The target was a Sel1 repeat family protein from a Gammaproteobacteria bacterium. Its site was a largely helical surface on which leucine, isoleucine and alanine side chains formed a nonpolar patch among charged and polar residues, several of them acidic. The binder was a nanobody.

Target sequence: MSAVAAPEQQVTVDLAGLQRNAQAGDRMAQYNLGVLCETGRHGVPMDKAEAVRWYRKSAEQGYENAQYNLGVLYLRGEGVEENREAALHWLGLAADQLNPAAISALEKLGVQKPDPDGE

Starting nanobody sequence: QVQLQESGGGLVQAGGSLRLSCAASGRTSSISFTGWFRQAPGTEREFVAAIRWSDGSTYYADSVKGRFTISIDKAKNTVYLQMNSLKPEDTAVYYCAAFVRLSSVSYRFYWGQGTQVTVSS

Nothing was measured in a lab: all structures were predicted, and each effect was judged by the model's assessment of the interface. Residues are numbered sequentially along each chain, not by an antibody scheme.

In the starting model, the nanobody covered the nonpolar patch with aromatic side chains. F33 of CDR1 lay against target A95, L98 and I103, and framework residues F37 and F47 also met I103. Y59 of CDR2 rested on target L98 and P100, while F99, Y107 and F109 of CDR3 gathered around target L106. Among the polar contacts, binder S32 and R52 hydrogen-bonded to target D96, and framework residues E44 and R45 formed salt bridges with target K108 and E107, respectively. Each variant was built on the running best and compared with it, beginning with this design.

The swap L102Y, in CDR3, left the predicted likelihood of binding about the same. Neither leucine nor tyrosine kept a steady contact with the target, which probably explains why the change of side chain was tolerated. Nearby, binder S104 gained contact with target H89, while binder R101 lost its hydrogen bonds to the backbone of target H89 and G92. The swap was not carried forward.

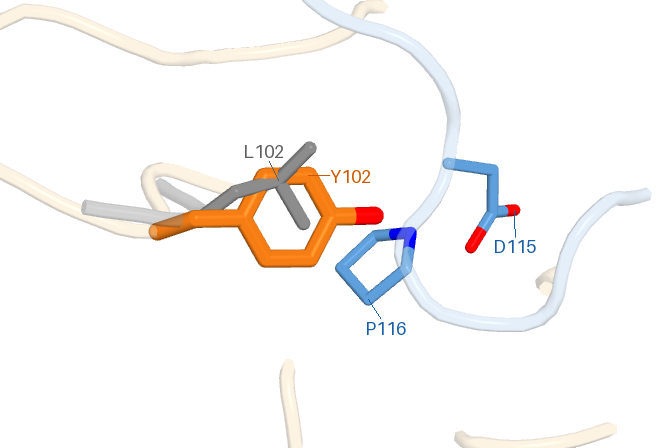
L102Y near target D115 and P116, with the old binder overlaid on the new pose, the old side chain in gray, the new one in orange and target residues in blue. Only one of the repeated predictions is pictured each time, with dashes for its possible hydrogen bonds; the discussion ignores those that don't recur across predictions.

F109A, further along CDR3, produced a large predicted loss. The phenylalanine ring had lain against target L106 and E107, whereas alanine only grazed target V111. Binder Y107 also gave up its hydrogen bond to the backbone of target L106 and picked up target G92 and D96, and binder F99 lost contact with target A95. A methyl group apparently could not cover the surface that the ring had occupied, and the ring may also have helped position its aromatic neighbors.

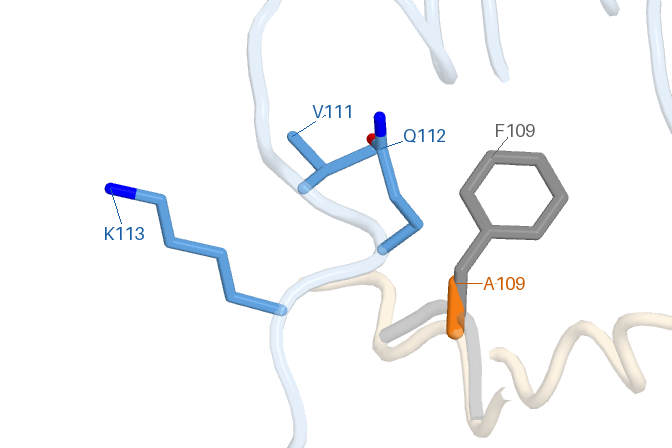
F109A with target V111, Q112 and K113, the old binder overlaid on the new pose.

With R101K in CDR3, the nanobody was less likely to bind, by the model. Arginine had hydrogen-bonded to target H89 and to the backbone of H89 and G92, while lying along G92 and L93. Lysine kept only a glancing contact with L93, and the pose shifted. Since both residues are positive, charge alone seemed insufficient here. Arginine's flat guanidinium group can donate hydrogen bonds across a wider span than lysine's amine.

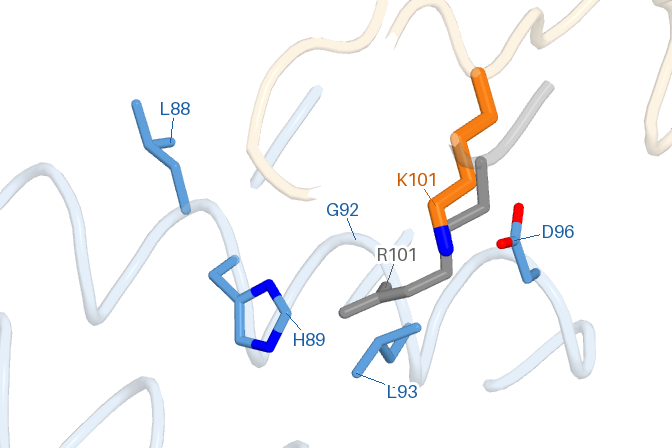
R101K beside target H89, G92, L93 and D96.

Combining F33T in CDR1 with T58I in CDR2 led to a large predicted loss. F33 had sat among target A95, L98 and I103, whereas T58 had only brushed L98. After the swaps, the model could not place the nanobody with confidence, so no new contacts could be read. Removal of a large ring from the nonpolar patch was a plausible cause, but neither swap was tested alone.

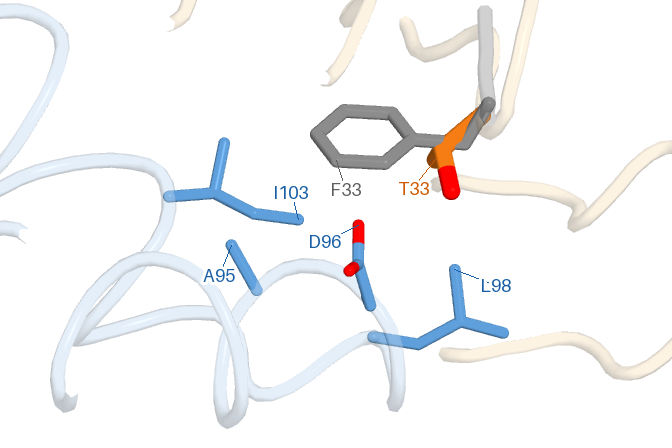
F33T with target A95, D96, L98 and I103.

A variant carrying S32Q in CDR1 and F109V in CDR3 came out as a predicted loss. The serine's hydrogen bond to target D96 gave way to a marginal contact from the longer glutamine. Valine met target V111 in place of L106 and E107, and binder Y107 turned toward target G92 and D96, as it had with F109A. Both positions lost their original interactions, so the effect could not be assigned to either.

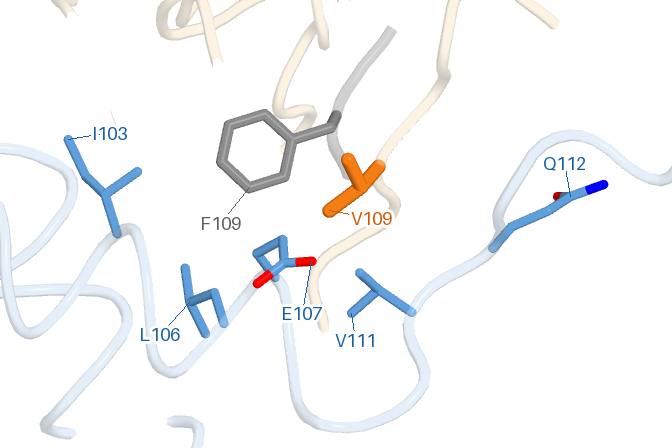
F109V among target I103, L106, E107 and V111.

Y107W, in CDR3, made no appreciable difference to the prediction. Tyrosine had contacted target L88 and L106 and hydrogen-bonded to the L106 backbone. In a shifted pose, tryptophan lay instead against target G92, L93 and D96, while binder R101 lost its bonds to the backbone of target H89 and G92. The larger ring seemed to trade one set of contacts for another of similar worth. The running best kept its tyrosine.

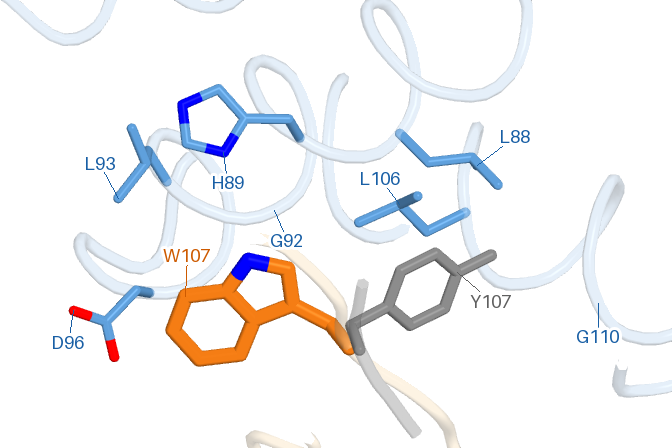
Y107W with target L88, G92, L93, D96 and L106.

The CDR2 swap R52Y made the nanobody far less likely to bind, by the model. Arginine had donated a hydrogen bond to the backbone of target D96 while resting against L98, a double role suited to a flexible chain with a polar tip. With tyrosine, no reliable arrangement of the complex emerged. Its rigid ring may have been unable to meet both partners in the space available.

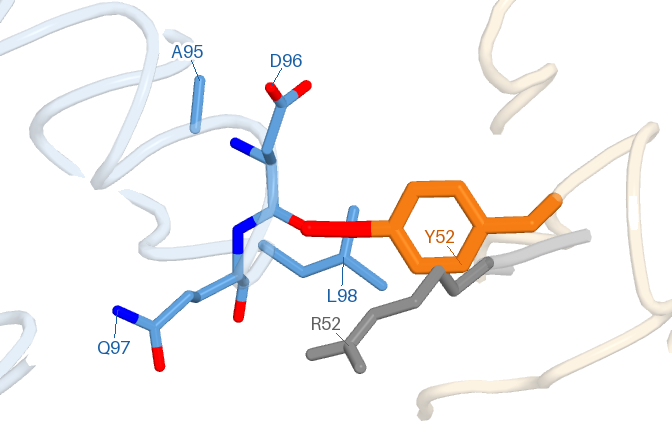
R52Y near target A95, D96, Q97 and L98.

Together, F33Y in CDR1 and V105E in CDR3 gave a large predicted loss. Tyrosine retained the phenylalanine's contacts with target A95, L98 and I103, and binder position 105 moved from target E85 to H89. Binder R101 and Y107 lost hydrogen bonds to the backbone of target H89 and L106, respectively. These modest changes did not readily explain the size of the loss. Burying a hydroxyl in the nonpolar patch or placing a negative charge near target E85 could each have been costly, but the variant did not separate them.

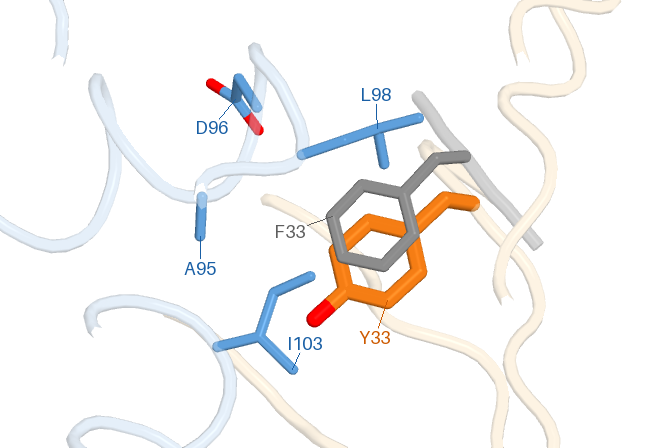
F33Y beside target A95, D96, L98 and I103.

When R52S in CDR2 was paired with F99I in CDR3, the model judged binding far less likely. Serine lacked the arginine's bond to the backbone of target D96 and scarcely reached L98. Isoleucine made no lasting contact, where phenylalanine had met target A95 and L106. Binder R101 also lost backbone hydrogen bonds as binder Y107 moved onto target G92 and D96. Both swaps shortened a contacting side chain, and either could have contributed.

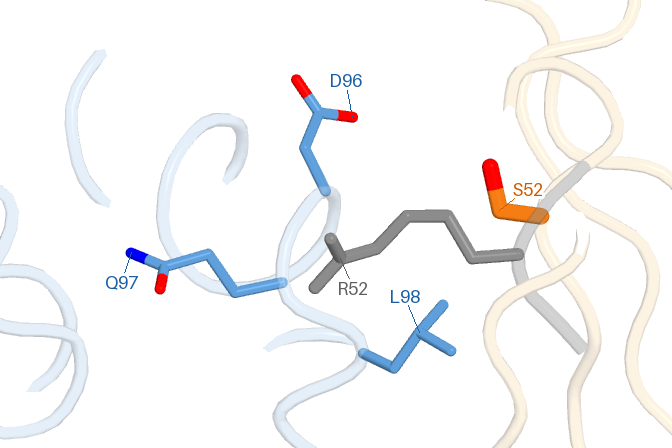
R52S with target D96, Q97 and L98.

R52H, made alone in CDR2, registered as a predicted loss. Histidine preserved both the hydrogen bond to the backbone of target D96 and the contact with L98, and the only contact lost was between binder F99 and target A95. The contacts therefore explained little of the decline. Keeping the backbone bond may, however, have been why histidine cost less than tyrosine had.

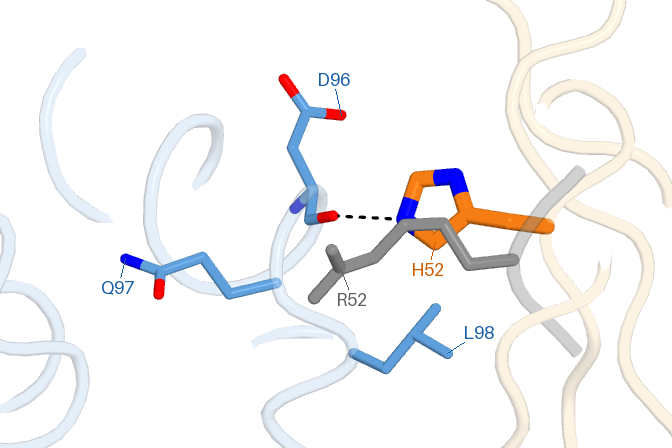
R52H next to target D96, Q97 and L98.

F109Y, in CDR3, produced a predicted gain. The ring stayed against target L106 and E107, and the tyrosine added a hydrogen bond to the backbone of target I103. Elsewhere, binder R101 lost its bonds to the backbone of target H89 and G92 and settled against D96. Unlike alanine and valine, tyrosine preserved the aromatic contact, and its hydroxyl probably helped by finding a polar partner within reach. This variant became the running best, and Y109 was carried forward.

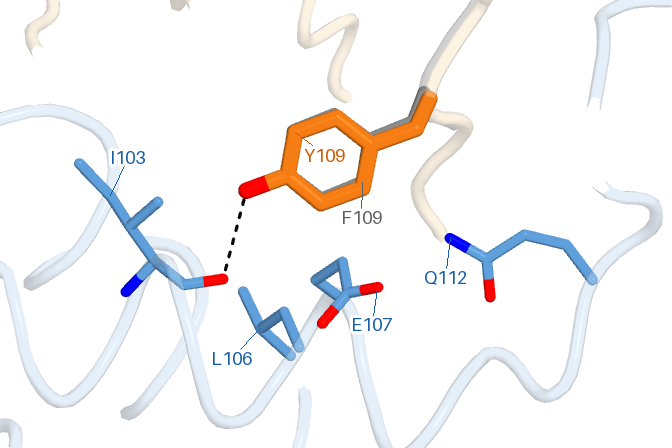
F109Y among target I103, L106, E107 and Q112.

On that background, S32M in CDR1 with R52K in CDR2 brought a large predicted loss. Both original residues had hydrogen-bonded to target D96, the arginine through the target's backbone, and the model found no dependable pose without them. Methionine has no side-chain donor to replace the serine hydroxyl, and lysine keeps arginine's charge but not its shape. Disruption around D96 was a reasonable inference, although the share of each swap remained unknown.

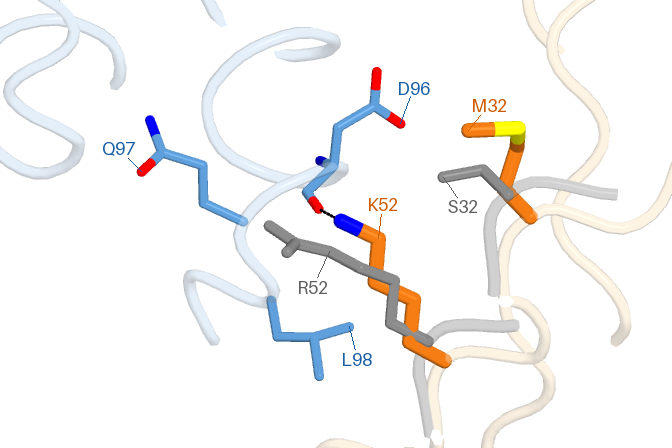
R52K and S32M with target D96, Q97 and L98.

The pairing of S32K in CDR1 and S57L in CDR2 was less likely to bind, by the model, than the running best. Despite its complementary charge, lysine only skimmed target D96, where serine had formed a hydrogen bond. Binder R101 also ceased to lie against D96. Leucine made fuller contact with target L98 than S57 had, and the salt bridge from binder E44 to target K108 reappeared, but these additions apparently did not make up the difference.

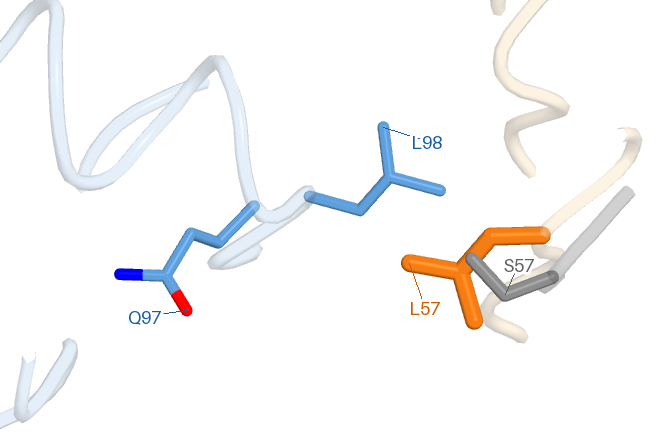
S57L beside target Q97 and L98.

For S32D alone, in CDR1, the result was a large predicted loss. The serine had been hydrogen-bonded to target D96, and with aspartate the nanobody's placement became uncertain. The swap replaced a hydrogen-bond donor with a carboxylate next to another carboxylate, so charge repulsion probably added to the cost of losing the bond.

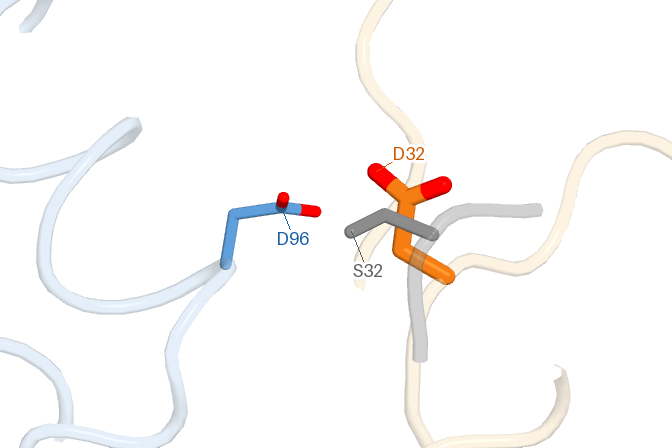
S32D with target D96.

R101S, in CDR3, lowered the modelled likelihood of binding. In the running best, arginine lay against target G92 and D96 and formed a salt bridge with D96. Serine, short and uncharged, held no consistent contact, and binder Y107 lost its hold on target L106 as well. Taken with R101K, this suggested that the position benefited from both the reach of arginine and its guanidinium group.

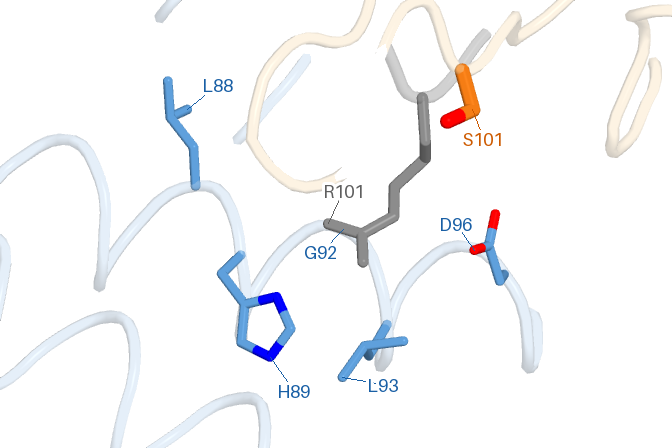
R101S near target H89, G92, L93 and D96.

R52Y was then made in CDR2 of the design containing Y109, and it again caused a large predicted loss. Where arginine had engaged the backbone of target D96 and lain against L98, tyrosine left the model without a trustworthy pose. The added hydrogen bond at binder position 109 evidently had not made this swap tolerable.

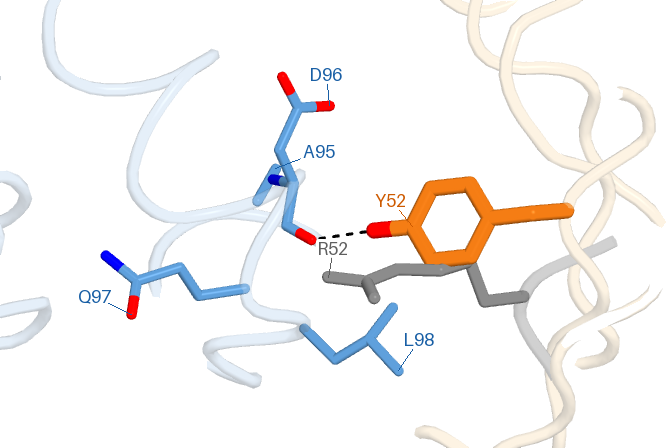
R52Y alongside target A95, D96, Q97 and L98.

The CDR1 swap S32T left the nanobody far less likely to bind, by the model. Threonine kept the hydrogen bond to target D96, and the only contact lost was the close fit of binder R101 against that same residue. So small a change did not account for so large an effect. The extra methyl group may have crowded the area or altered the loop's preferred shape, which would fit the losses in every variant with a larger residue at position 32.

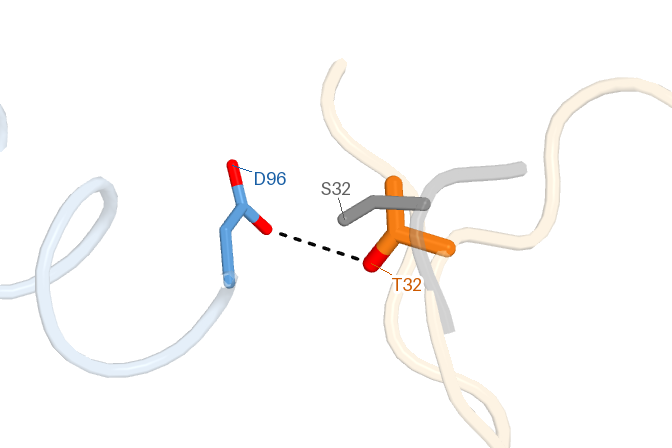
S32T beside target D96.

Y59R in CDR2, together with V105N in CDR3, yielded a predicted gain. Arginine retained the tyrosine's contacts with target L98 and P100, and added a salt bridge to target E64 and a hydrogen bond to the backbone of Q97. Its hydrocarbon stem apparently served the nonpolar surface while its tip reached new polar partners. Asparagine stayed against target E85 and also met H89, without the negative charge that V105E had introduced. Neither swap was isolated, so the gain belonged to the pair, and both were kept.

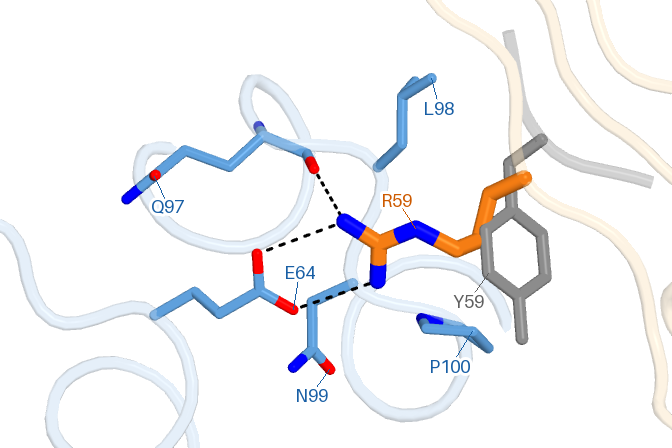
Y59R with target E64, Q97, L98 and P100.

The best design overall thus carried Y59R, V105N and F109Y. It was more likely to bind than the starting nanobody, by the model, and its interface was predicted with confidence.

Final nanobody sequence: QVQLQESGGGLVQAGGSLRLSCAASGRTSSISFTGWFRQAPGTEREFVAAIRWSDGSTRYADSVKGRFTISIDKAKNTVYLQMNSLKPEDTAVYYCAAFVRLSSNSYRYYWGQGTQVTVSS

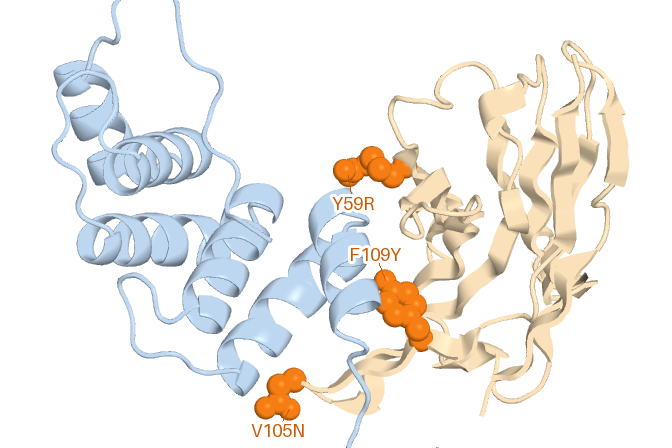
The whole final complex, with the target in pale blue, the binder in pale orange and the side chains that differ from the start as orange spheres.

Taken together, the predictions favored a binder that covered target A95, L98, I103 and L106 with aromatic side chains, supplied here by F33, F37, F47, F99 and Y109. The clearest evidence was at binder position 109, where tyrosine kept the ring contact and added a bond to the target backbone. Support for phenylalanine at 33 and 99 came only from paired swaps. The framework contacts, including the salt bridges from binder E44 and R45 to target K108 and E107, were present in the final design but were never tested by a swap.

Around that patch, the predictions favored specific hydrogen-bond donors. Target D96 was best served by serine at binder position 32 and arginine at 52 and 101. Arginine at 59, reaching target E64, was favored in combination with a neutral asparagine at 105. Binder positions 102 and 107 accepted tyrosine and tryptophan, respectively, without benefit. The changes to avoid, by the model, were removing rings from the nonpolar patch, placing an acidic residue beside target D96, and replacing the serine or arginines around D96, even with residues as similar as threonine at 32 or lysine at 101.